# Editing a nanobody against a bacterial toxin-antitoxin repressor

The surface this nanobody covers is mostly helical, with a small hydrophobic patch of leucine, methionine and alanine set among asparagine and aspartate side chains. It belongs to the cytotoxic translational repressor of a bacterial toxin-antitoxin stability system.

Target sequence: MWHLNKVTASFTAHLPRAAQNNFDTFQNAIHNLGIHPRDAAQMLGSADYKRLGTSDQYQIRLSGSERATFLVDTATRTVTILQVGGHT

Starting nanobody (VHH): QVQLQESGGGLVQAGGSLRLSCAASGSTSGIKFMDWDRQAPGKQRELVATINNNGNTYYADSVKGRFTISRDNAKNTVYLQMNSLKPEDTAVYYCNALVRRGSNEYEYYWGQGTQVTVSS

The two are predicted to dock like this:
């Protein structure tokens, strides 16, 4: 069962409503359904789940201009939210 | 504040089909997704399928291609069409809903469950 940790997450101050709704779907799918973050991203439709470089850091698209980044630790089955909103 | 009523469970032979229904009532305007979970005796509960209010779906690998989740928004009802049933599909099936009550306030509701038994 996968878990979500957002204790140290950074949220963009002016996150658009569509992006907030998509992040809420993503986090609550992990929290309530206990599924892998790739599977939770499927509930967003076209979320573009991808790894960033060679690290355990991953990204999803929340909207056209907004992203969330997170760590995926398979050993502990924990998703650690890093940043919600913004894009790079 | 949301009540979930499952129906359609029963006994069926392997290879058979069943359709489960889950009617949501009460304060349903905040529902963000609904899902079917199952729990067999002595096993952990597992997600079967989920559908959000935009119609996006997810299926567990064990049921892909055999089960279809759908909804009727006018009736606040979700369905699980279960085809090509196997004995390992035997479980209590729960309907669930994630409901938004306010900014950053979410509640997750469980139904009472309906038994599905697949005989070999």
């Amino acid at each position: 069962m996968w878990h979500l940790n957002k204790v140290t997450a950074s949220f963009t101050a002016h996150l658009p409503r569509a992006a907030q709704n998509n992040f809420d779907t993503f986090q609550n799918a992990i929290h309530n359904l206990g599924i892998h973050p790739r599977d939770a991203a499927q509930m967003l439709g076209s979320a573009d789940y991808k790894r960033l470089g060679t690290s355990d850091q991953y990204q999803i698209r929340l909207s056209g201009s907004e992203r969330a980044t997170f760590l995926v630790d398979t050993a502990t089955r924990t998703v650690t939210i890093l940043q919600v909103g913004g894009h790079t | 504040q949301v009540q979930l009523q499952e129906s359609g469970g029963g006994l069926v032979q392997a290879g058979g089909s069943l359709r489960l229904s889950c009617a949501a009532s009460g304060s349903t305007s905040g529902i963000k997704f609904m899902d079917w979970d199952r729990q067999a005796p002595g096993k952990q509960r597992e997600l079967v399928a989920t559908i959000n209010n935009n119609g996006n779906t997810y299926y567990a690998d064990s049921v892909k291609g055999r089960f279809t989740i759908s909804r009727d928004n006018a009736k606040n009802t979700v369905y699980l069409q279960m085809n090509s049933l196997k004995p390992e599909d035997t479980a209590v099936y729960y309907c669930n809903a994630l409901v938004r009550r306010g900014s950053n306030e979410y509640e997750y509701y469980w139904g009472q469950g309906t038994q599905v038994t697949v005989s070999s």

Every structure and binding effect described here is inferred by computation, and none is measured. Residues are numbered sequentially along each chain, without an antibody numbering scheme.

In the starting model, the binder's Phe33, Asp35, Leu47 and Thr50 gather around target Leu33. In CDR2, Asn52 and Asn56 hydrogen-bond to the backbone of target Met43, and Tyr58 to target Asp39. CDR3 lies against target Asp24, Asn28, Asn32 and Leu33. Each variant is made from, and compared with, the best design so far, called the reference. All edits are in the binder.

1. Following Phe33Trp + Thr57Ser, the target is predicted to be bound far worse than by the reference. Phe33, in CDR1, rests against target Asn28, Ala29, Leu33 and Met43, whereas Thr57, in CDR2, only grazes target Gln42. The variant has no reliable bound structure. The larger indole may crowd the patch, but the two edits cannot be judged separately, and neither is kept.

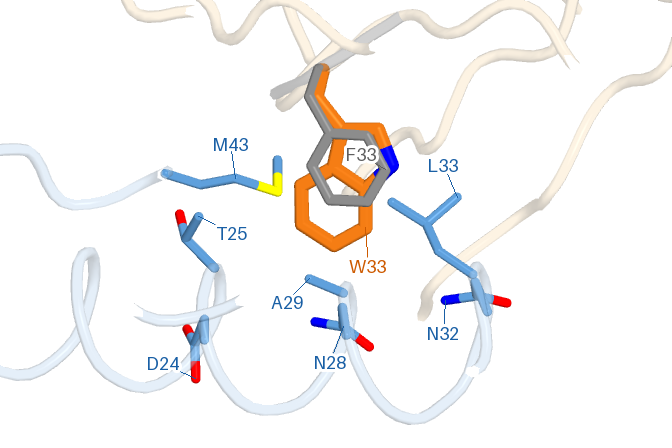
Phe33Trp is overlaid on the earlier pose near target Asn28, Ala29, Leu33 and Met43, with the old side chain gray, the new one orange and target residues blue. The close-ups each come from a single predicted structure, whose polar contacts are dashed; only those that persist from model to model count as bonds in the text.

2. With Phe33Tyr + Tyr106Phe, predicted affinity is diminished versus the reference. One edit adds a hydroxyl to the ring beside target Leu33 and Met43. The other removes a hydroxyl from the CDR3 residue that hydrogen-bonds to target Asp24. Burying a polar group or losing that bond could each be costly, but the variant's placement is too uncertain to tell. Both edits are dropped.

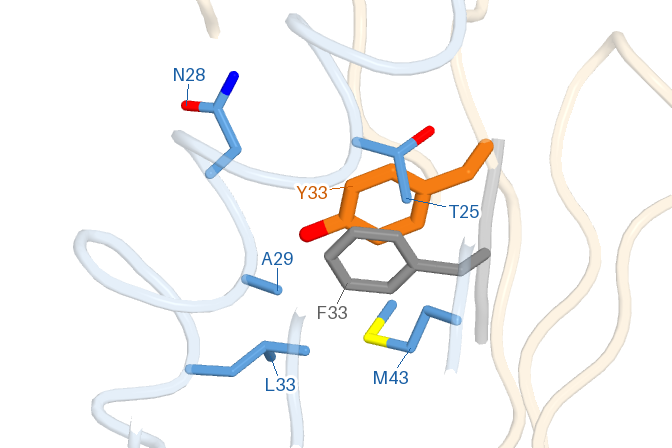
Phe33Tyr is shown with target Thr25, Asn28, Ala29, Leu33 and Met43.

3. The binder bearing Asp35Gln is expected to engage the target far less tightly than the reference does. Asp35, in CDR1, touches target Leu33, and with glutamine no dependable complex emerges. Removing a charge beside a leucine might seem helpful, but glutamine is also longer, and it may fit poorly or disturb neighbouring binder residues. Asp35 stays.

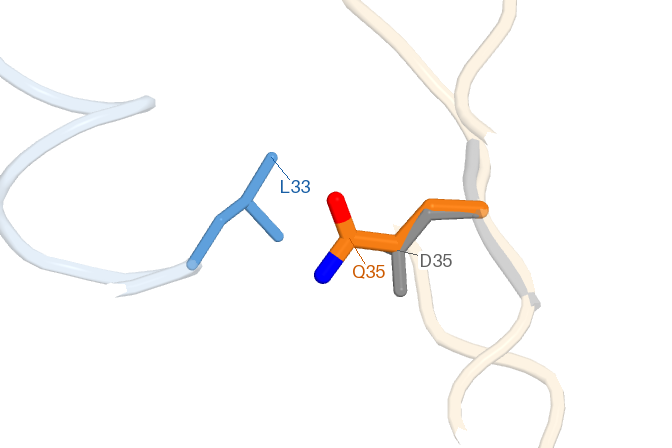
Asp35Gln is overlaid on the earlier pose beside target Leu33.

4. In the Tyr58Phe + Tyr108Asn variant, predicted recognition of the target is better. Position 58 gives up its hydrogen bond to target Asp39, but the ring still rests on that residue and now also meets target Ile35. In CDR3, Asn108 does not keep the tyrosine's packing against target Asn32 and Leu33. Elsewhere, binder Asn52 gains packing on target Met43 and binder Leu98 on target Asn32, while binder Leu47 leaves target Leu33. A nonpolar ring plausibly suits the isoleucine, although either edit could supply the gain. This variant becomes the reference.

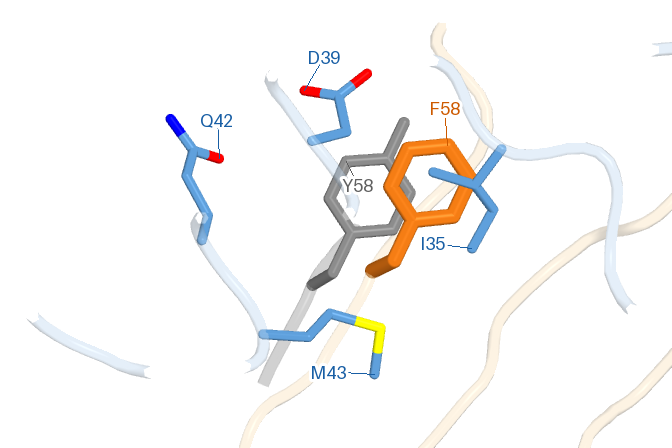
Tyr58Phe is shown with target Ile35, Asp39, Gln42 and Met43.

5. Following Lys32Leu, the target is predicted to be bound better than by the reference. The CDR1 lysine has no persistent partner on the target, and the leucine only brushes target Asn28. So light a contact does not explain the improvement. Leu32 is carried forward into the new reference.

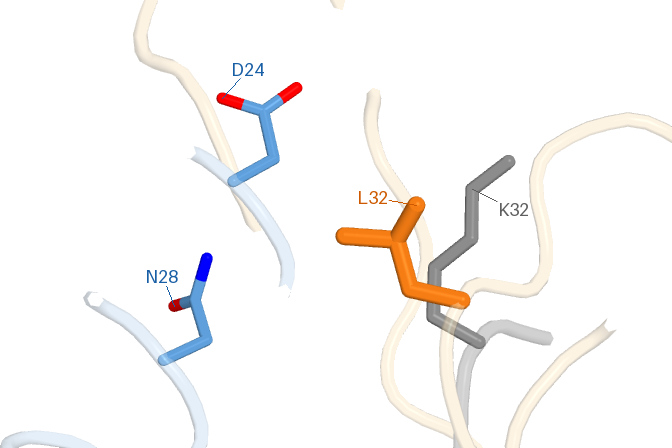
Lys32Leu is shown near target Asp24 and Asn28.

6. With Phe58Leu + Asn108Lys, computed affinity is greatly diminished versus the reference. Leu58 keeps the ring's contacts with target Ile35 and Asp39 and adds target Gln42. Lys108 hydrogen-bonds to the backbone of target Asn32, a residue that Asn108 hardly reaches, but framework Leu47 loses target Ile35. These contacts do not readily account for so large a fall. Leucine may fill the space less well than a ring, though the lysine could also be responsible. Neither is kept.

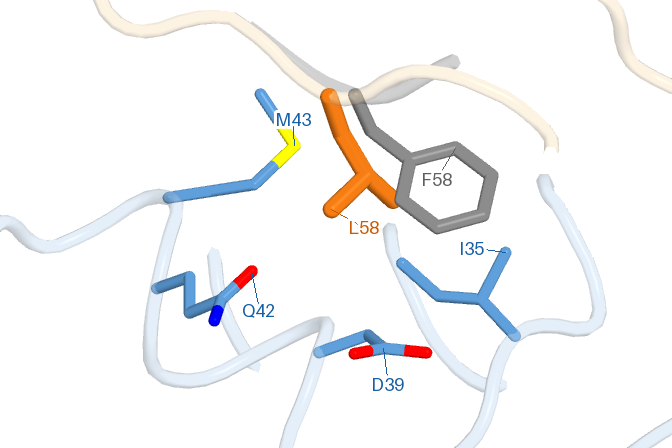
Phe58Leu is shown with target Ile35, Asp39, Gln42 and Met43.

7. The binder bearing Asn56Asp is predicted to engage the target far less tightly than the reference does. Asn56 lies against target Met43 and hydrogen-bonds to its backbone, whereas Asp56 makes no lasting contact and the binder sits differently. Aspartate has nearly the same shape but replaces a hydrogen-bond donor with a negative charge, which is probably unwelcome beside a methionine and backbone carbonyls. The edit is discarded.

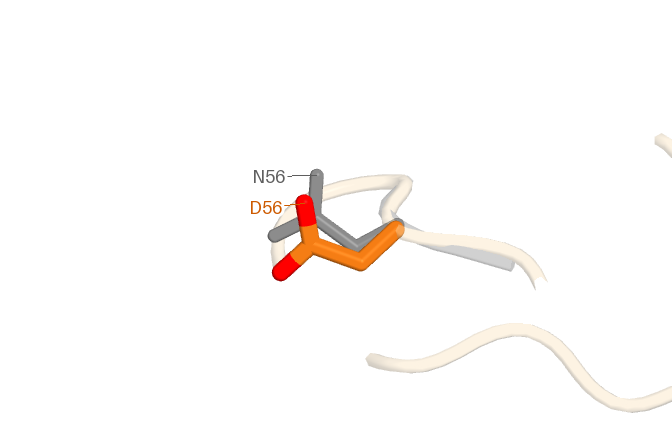
Asn56Asp is shown with the old binder overlaid on the new pose and no target residue near enough to draw.

8. In the Asn52Leu + Phe58Ile variant, modelled recognition is far poorer, and the binder cannot be placed with confidence. A leucine side chain cannot reproduce the hydrogen bond from Asn52 to the backbone of target Met43, and isoleucine takes away the flat ring lying on target Ile35 and Asp39. Either CDR2 change could matter. The reference is unchanged.

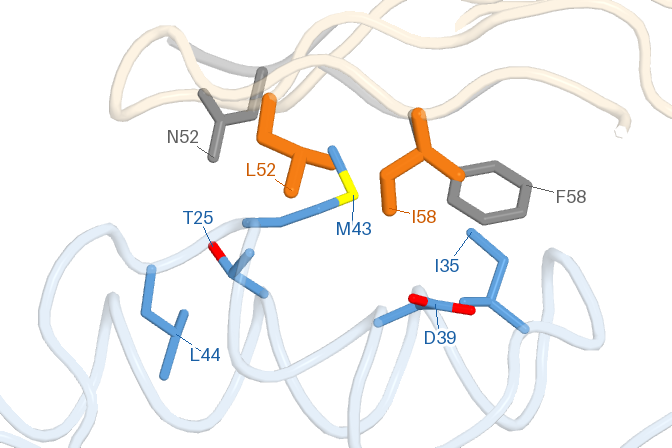
Asn52Leu + Phe58Ile is overlaid on the earlier pose near target Ile35, Asp39, Met43 and Leu44.

9. Following Ser103Tyr, the target is expected to be bound about as well as by the reference. Ser103, in CDR3, makes no stable contact, and the tyrosine just reaches target Gln20. The position seems to lie at the margin, where a large side chain fits but buries little surface. Serine is retained.

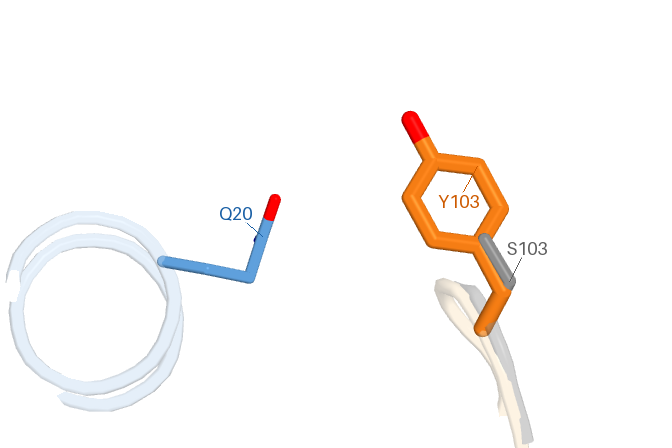
Ser103Tyr is shown near target Gln20.

10. With Thr50Leu, predicted affinity falls far below that of the reference. Thr50, in CDR2, touches both target Leu33 and Met43, while leucine keeps only the methionine. Binder Phe33 also loses target Ala29 and Met43, and binder Asn52 no longer packs against that methionine. New contacts from binder Leu32, Leu47 and Phe58, to target Asp24, Leu33 and Gln42 respectively, do not compensate. The bulkier residue appears to push its neighbours off the hydrophobic patch, and Thr50 stays.

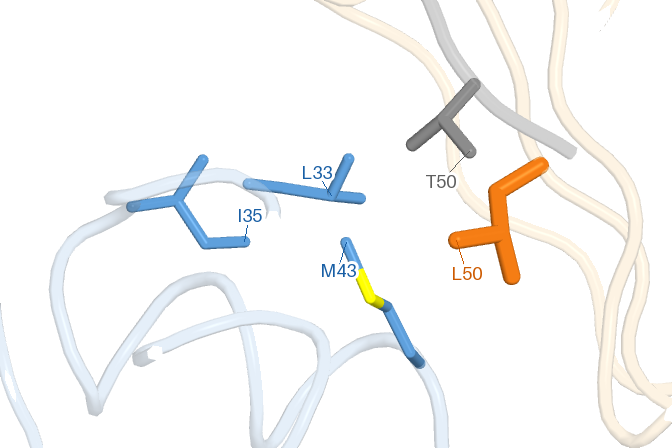
Thr50Leu is shown with target Leu33, Ile35 and Met43.

11. The binder bearing Asn56Tyr + Tyr106Trp is predicted to engage the target more tightly than the reference does. Tyr56 gives up the backbone hydrogen bond to target Met43 and spreads over target Met43, Leu44 and Gly45. Trp106 loses hydrogen bonds to target Asp24 and Gln27 but still lies on target Asp24 and Asn28, and binder Leu32 now settles against that asparagine too. Broader aromatic packing may outweigh the lost bonds, since exposed polar groups can bond to water instead. Neither edit can be credited alone, and both enter the reference.

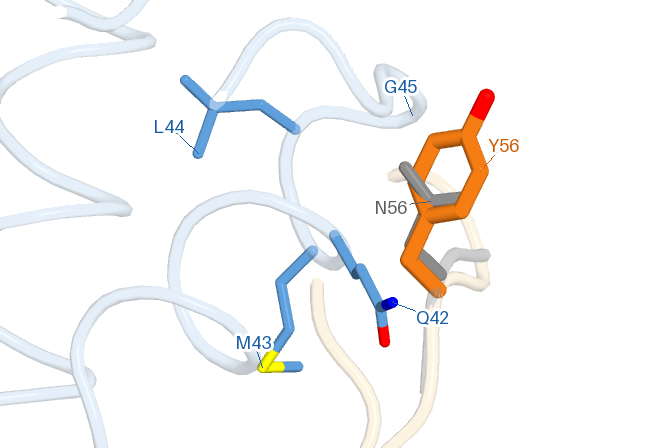
Asn56Tyr is shown with target Gln42, Met43, Leu44 and Gly45.

12. In the Asn52Glu + Arg100Lys variant, computed recognition is far poorer, with no trustworthy bound arrangement. In the reference, Asn52 bonds to the backbone of target Met43, and Arg100, in CDR3, forms a salt bridge with target Asp24. Glutamate brings extra length and a negative charge without a donor, while lysine keeps the positive charge but changes its geometry. Either could disrupt a polar anchor, and both are rejected.

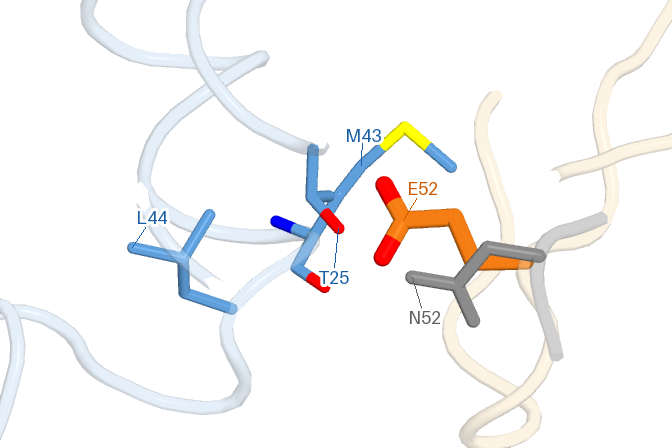
Asn52Glu is overlaid on the earlier pose near target Thr25, Met43 and Leu44.

13. Following Phe58Gly + Asn108Thr, the target is predicted to be bound far worse than by the reference. Glycine removes the whole side chain covering target Ile35 and Asp39 and makes the backbone more flexible. Asn108 only skims target Asn32, so the missing ring is the likelier cause, although the edits are not separated and the variant's pose is uncertain. Neither is carried forward.

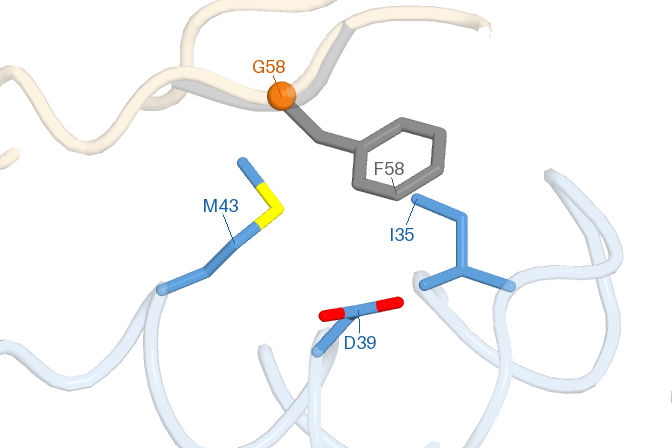
Phe58Gly is overlaid on the earlier pose near target Ile35, Asp39 and Met43.

14. With Phe33Ile + Phe58Trp, expected affinity is greatly diminished versus the reference. Binder Phe33, which here contacts target Thr25 as well as Asn28, Ala29, Leu33 and Met43, becomes a residue that branches close to the backbone. The ring against target Ile35 and Asp39 grows larger. Both sites stay hydrophobic, which suggests a problem of shape, but there is no reliable complex to show where. The reference stands.

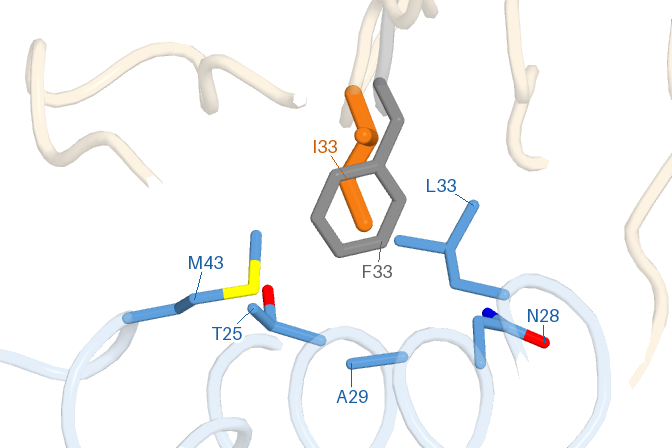
Phe33Ile is shown with target Thr25, Asn28, Ala29, Leu33 and Met43.

15. The binder bearing Phe33Ala + Tyr56Asn is predicted to engage the target far less tightly than the reference does, and it finds no convincing pose. Alanine removes the ring over the hydrophobic patch, and the reversion removes the ring on target Met43, Leu44 and Gly45. Earlier references accommodate Asn56, so a gap at binder position 33 probably contributes, alongside any cost of reverting. Both edits are dropped.

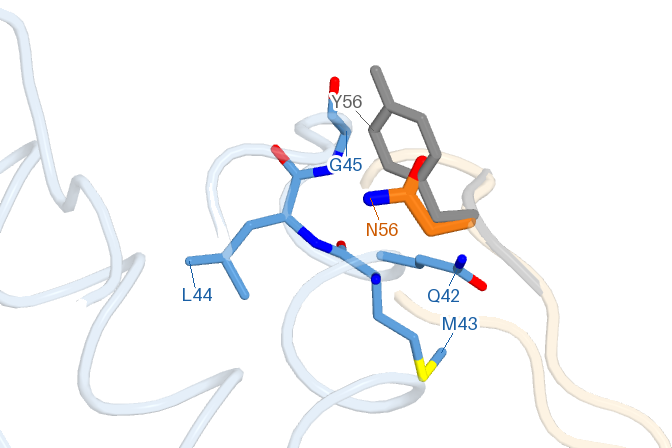
Tyr56Asn is overlaid on the earlier pose near target Gln42, Met43, Leu44 and Gly45.

16. In the Phe58Val variant, predicted recognition is poorer. Valine still touches target Ile35 and Asp39 and adds target Met43. However, binder Leu47 shifts from target Ile35 to target Leu33, binder Phe33 loses target Thr25, and binder Asn52 loses its packing on target Met43. This single edit suggests that the phenyl ring helps seat its neighbours in a way that a small branched residue does not. Phe58 stays.

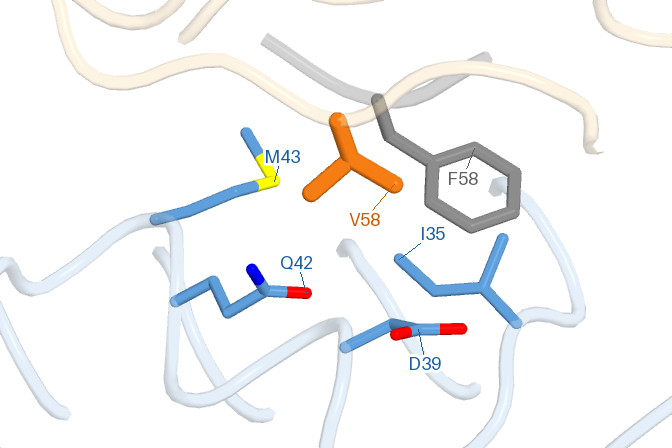
Phe58Val is shown with target Ile35, Asp39, Gln42 and Met43.

17. Following Thr50Arg + Arg100Ser, the target is expected to be bound far worse than by the reference. A long, charged side chain replaces the threonine facing target Leu33 and Met43, and serine cannot maintain the salt bridge to target Asp24. No dependable complex results. Crowding at position 50 would agree with Thr50Leu, but the lost charge pair may also count. Neither edit is kept.

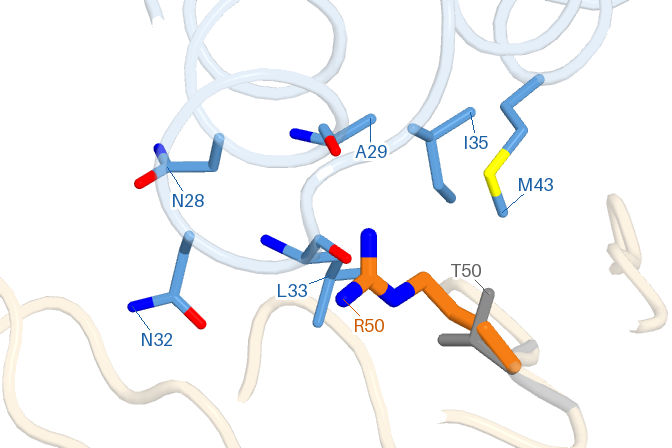
Thr50Arg is overlaid on the earlier pose near target Asn32, Leu33, Ile35 and Met43.

18. With Phe33Leu, predicted affinity is roughly retained from the reference. The leucine keeps target Asn28 but lacks the ring's contacts with target Thr25, Ala29, Leu33 and Met43. Binder Phe58 gains packing on that methionine as binder Asn52 loses it. This may partly compensate, but the contacts do not fully explain the tolerance. An aromatic ring is apparently not essential here, though without a gain the reference keeps Phe33.

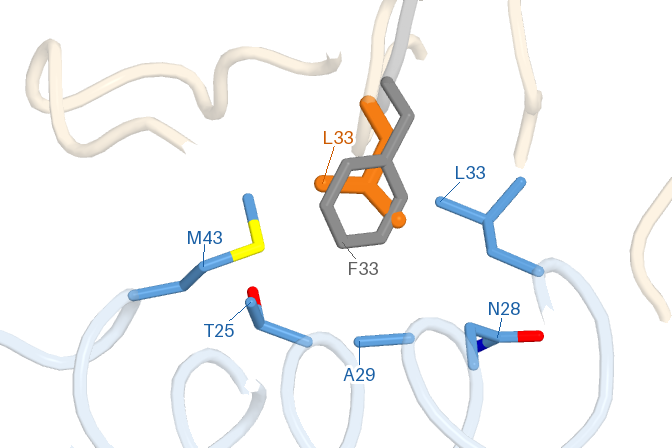
Phe33Leu is shown with target Thr25, Asn28, Ala29, Leu33 and Met43.

The best design overall is variant 11, which carries Lys32Leu + Asn56Tyr + Tyr58Phe + Tyr106Trp + Tyr108Asn. It is predicted to bind far better than the starting nanobody, and its interface is modelled with confidence.

Final sequence: QVQLQESGGGLVQAGGSLRLSCAASGSTSGILFMDWDRQAPGKQRELVATINNNGYTFYADSVKGRFTISRDNAKNTVYLQMNSLKPEDTAVYYCNALVRRGSNEWENYWGQGTQVTVSS

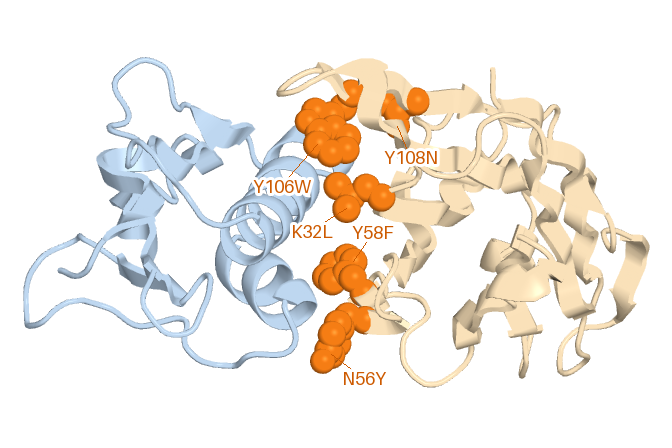
The whole final complex shows the target in pale blue and the binder in pale orange, with side chains that differ from the start as orange spheres.

Against this target, the predictions favor a closely fitted cover over its Leu33, Ile35 and Met43. On the binder, that means a compact threonine at 50, phenylalanine or leucine at 33, and phenylalanine at 58, which shares target Ile35 with framework Leu47. Around this core they favor leucine at 32 and, as a pair, Tyr56 across target Met43 to Gly45 and Trp106 over target Asp24 and Asn28. Asn108 is supported only in combination with Phe58, and position 103 accepts serine or tyrosine. The favored design also has polar links from binder Asn52 to the backbone of target Met43, from binder Arg100 to target Asp24 and from binder Asn104 to target Lys6, although none is tested alone.

The predictions argue against extra bulk at binder position 50, aspartate at 56, glutamine at 35 and valine at 58. With less certainty, because the edits come in pairs, they also disfavor replacing Asn52 or Arg100, placing tryptophan, tyrosine, isoleucine or alanine at 33, and placing leucine, isoleucine, glycine or tryptophan at 58. Overall, they favor a good fit over the hydrophobic patch more consistently than additional hydrogen bonds.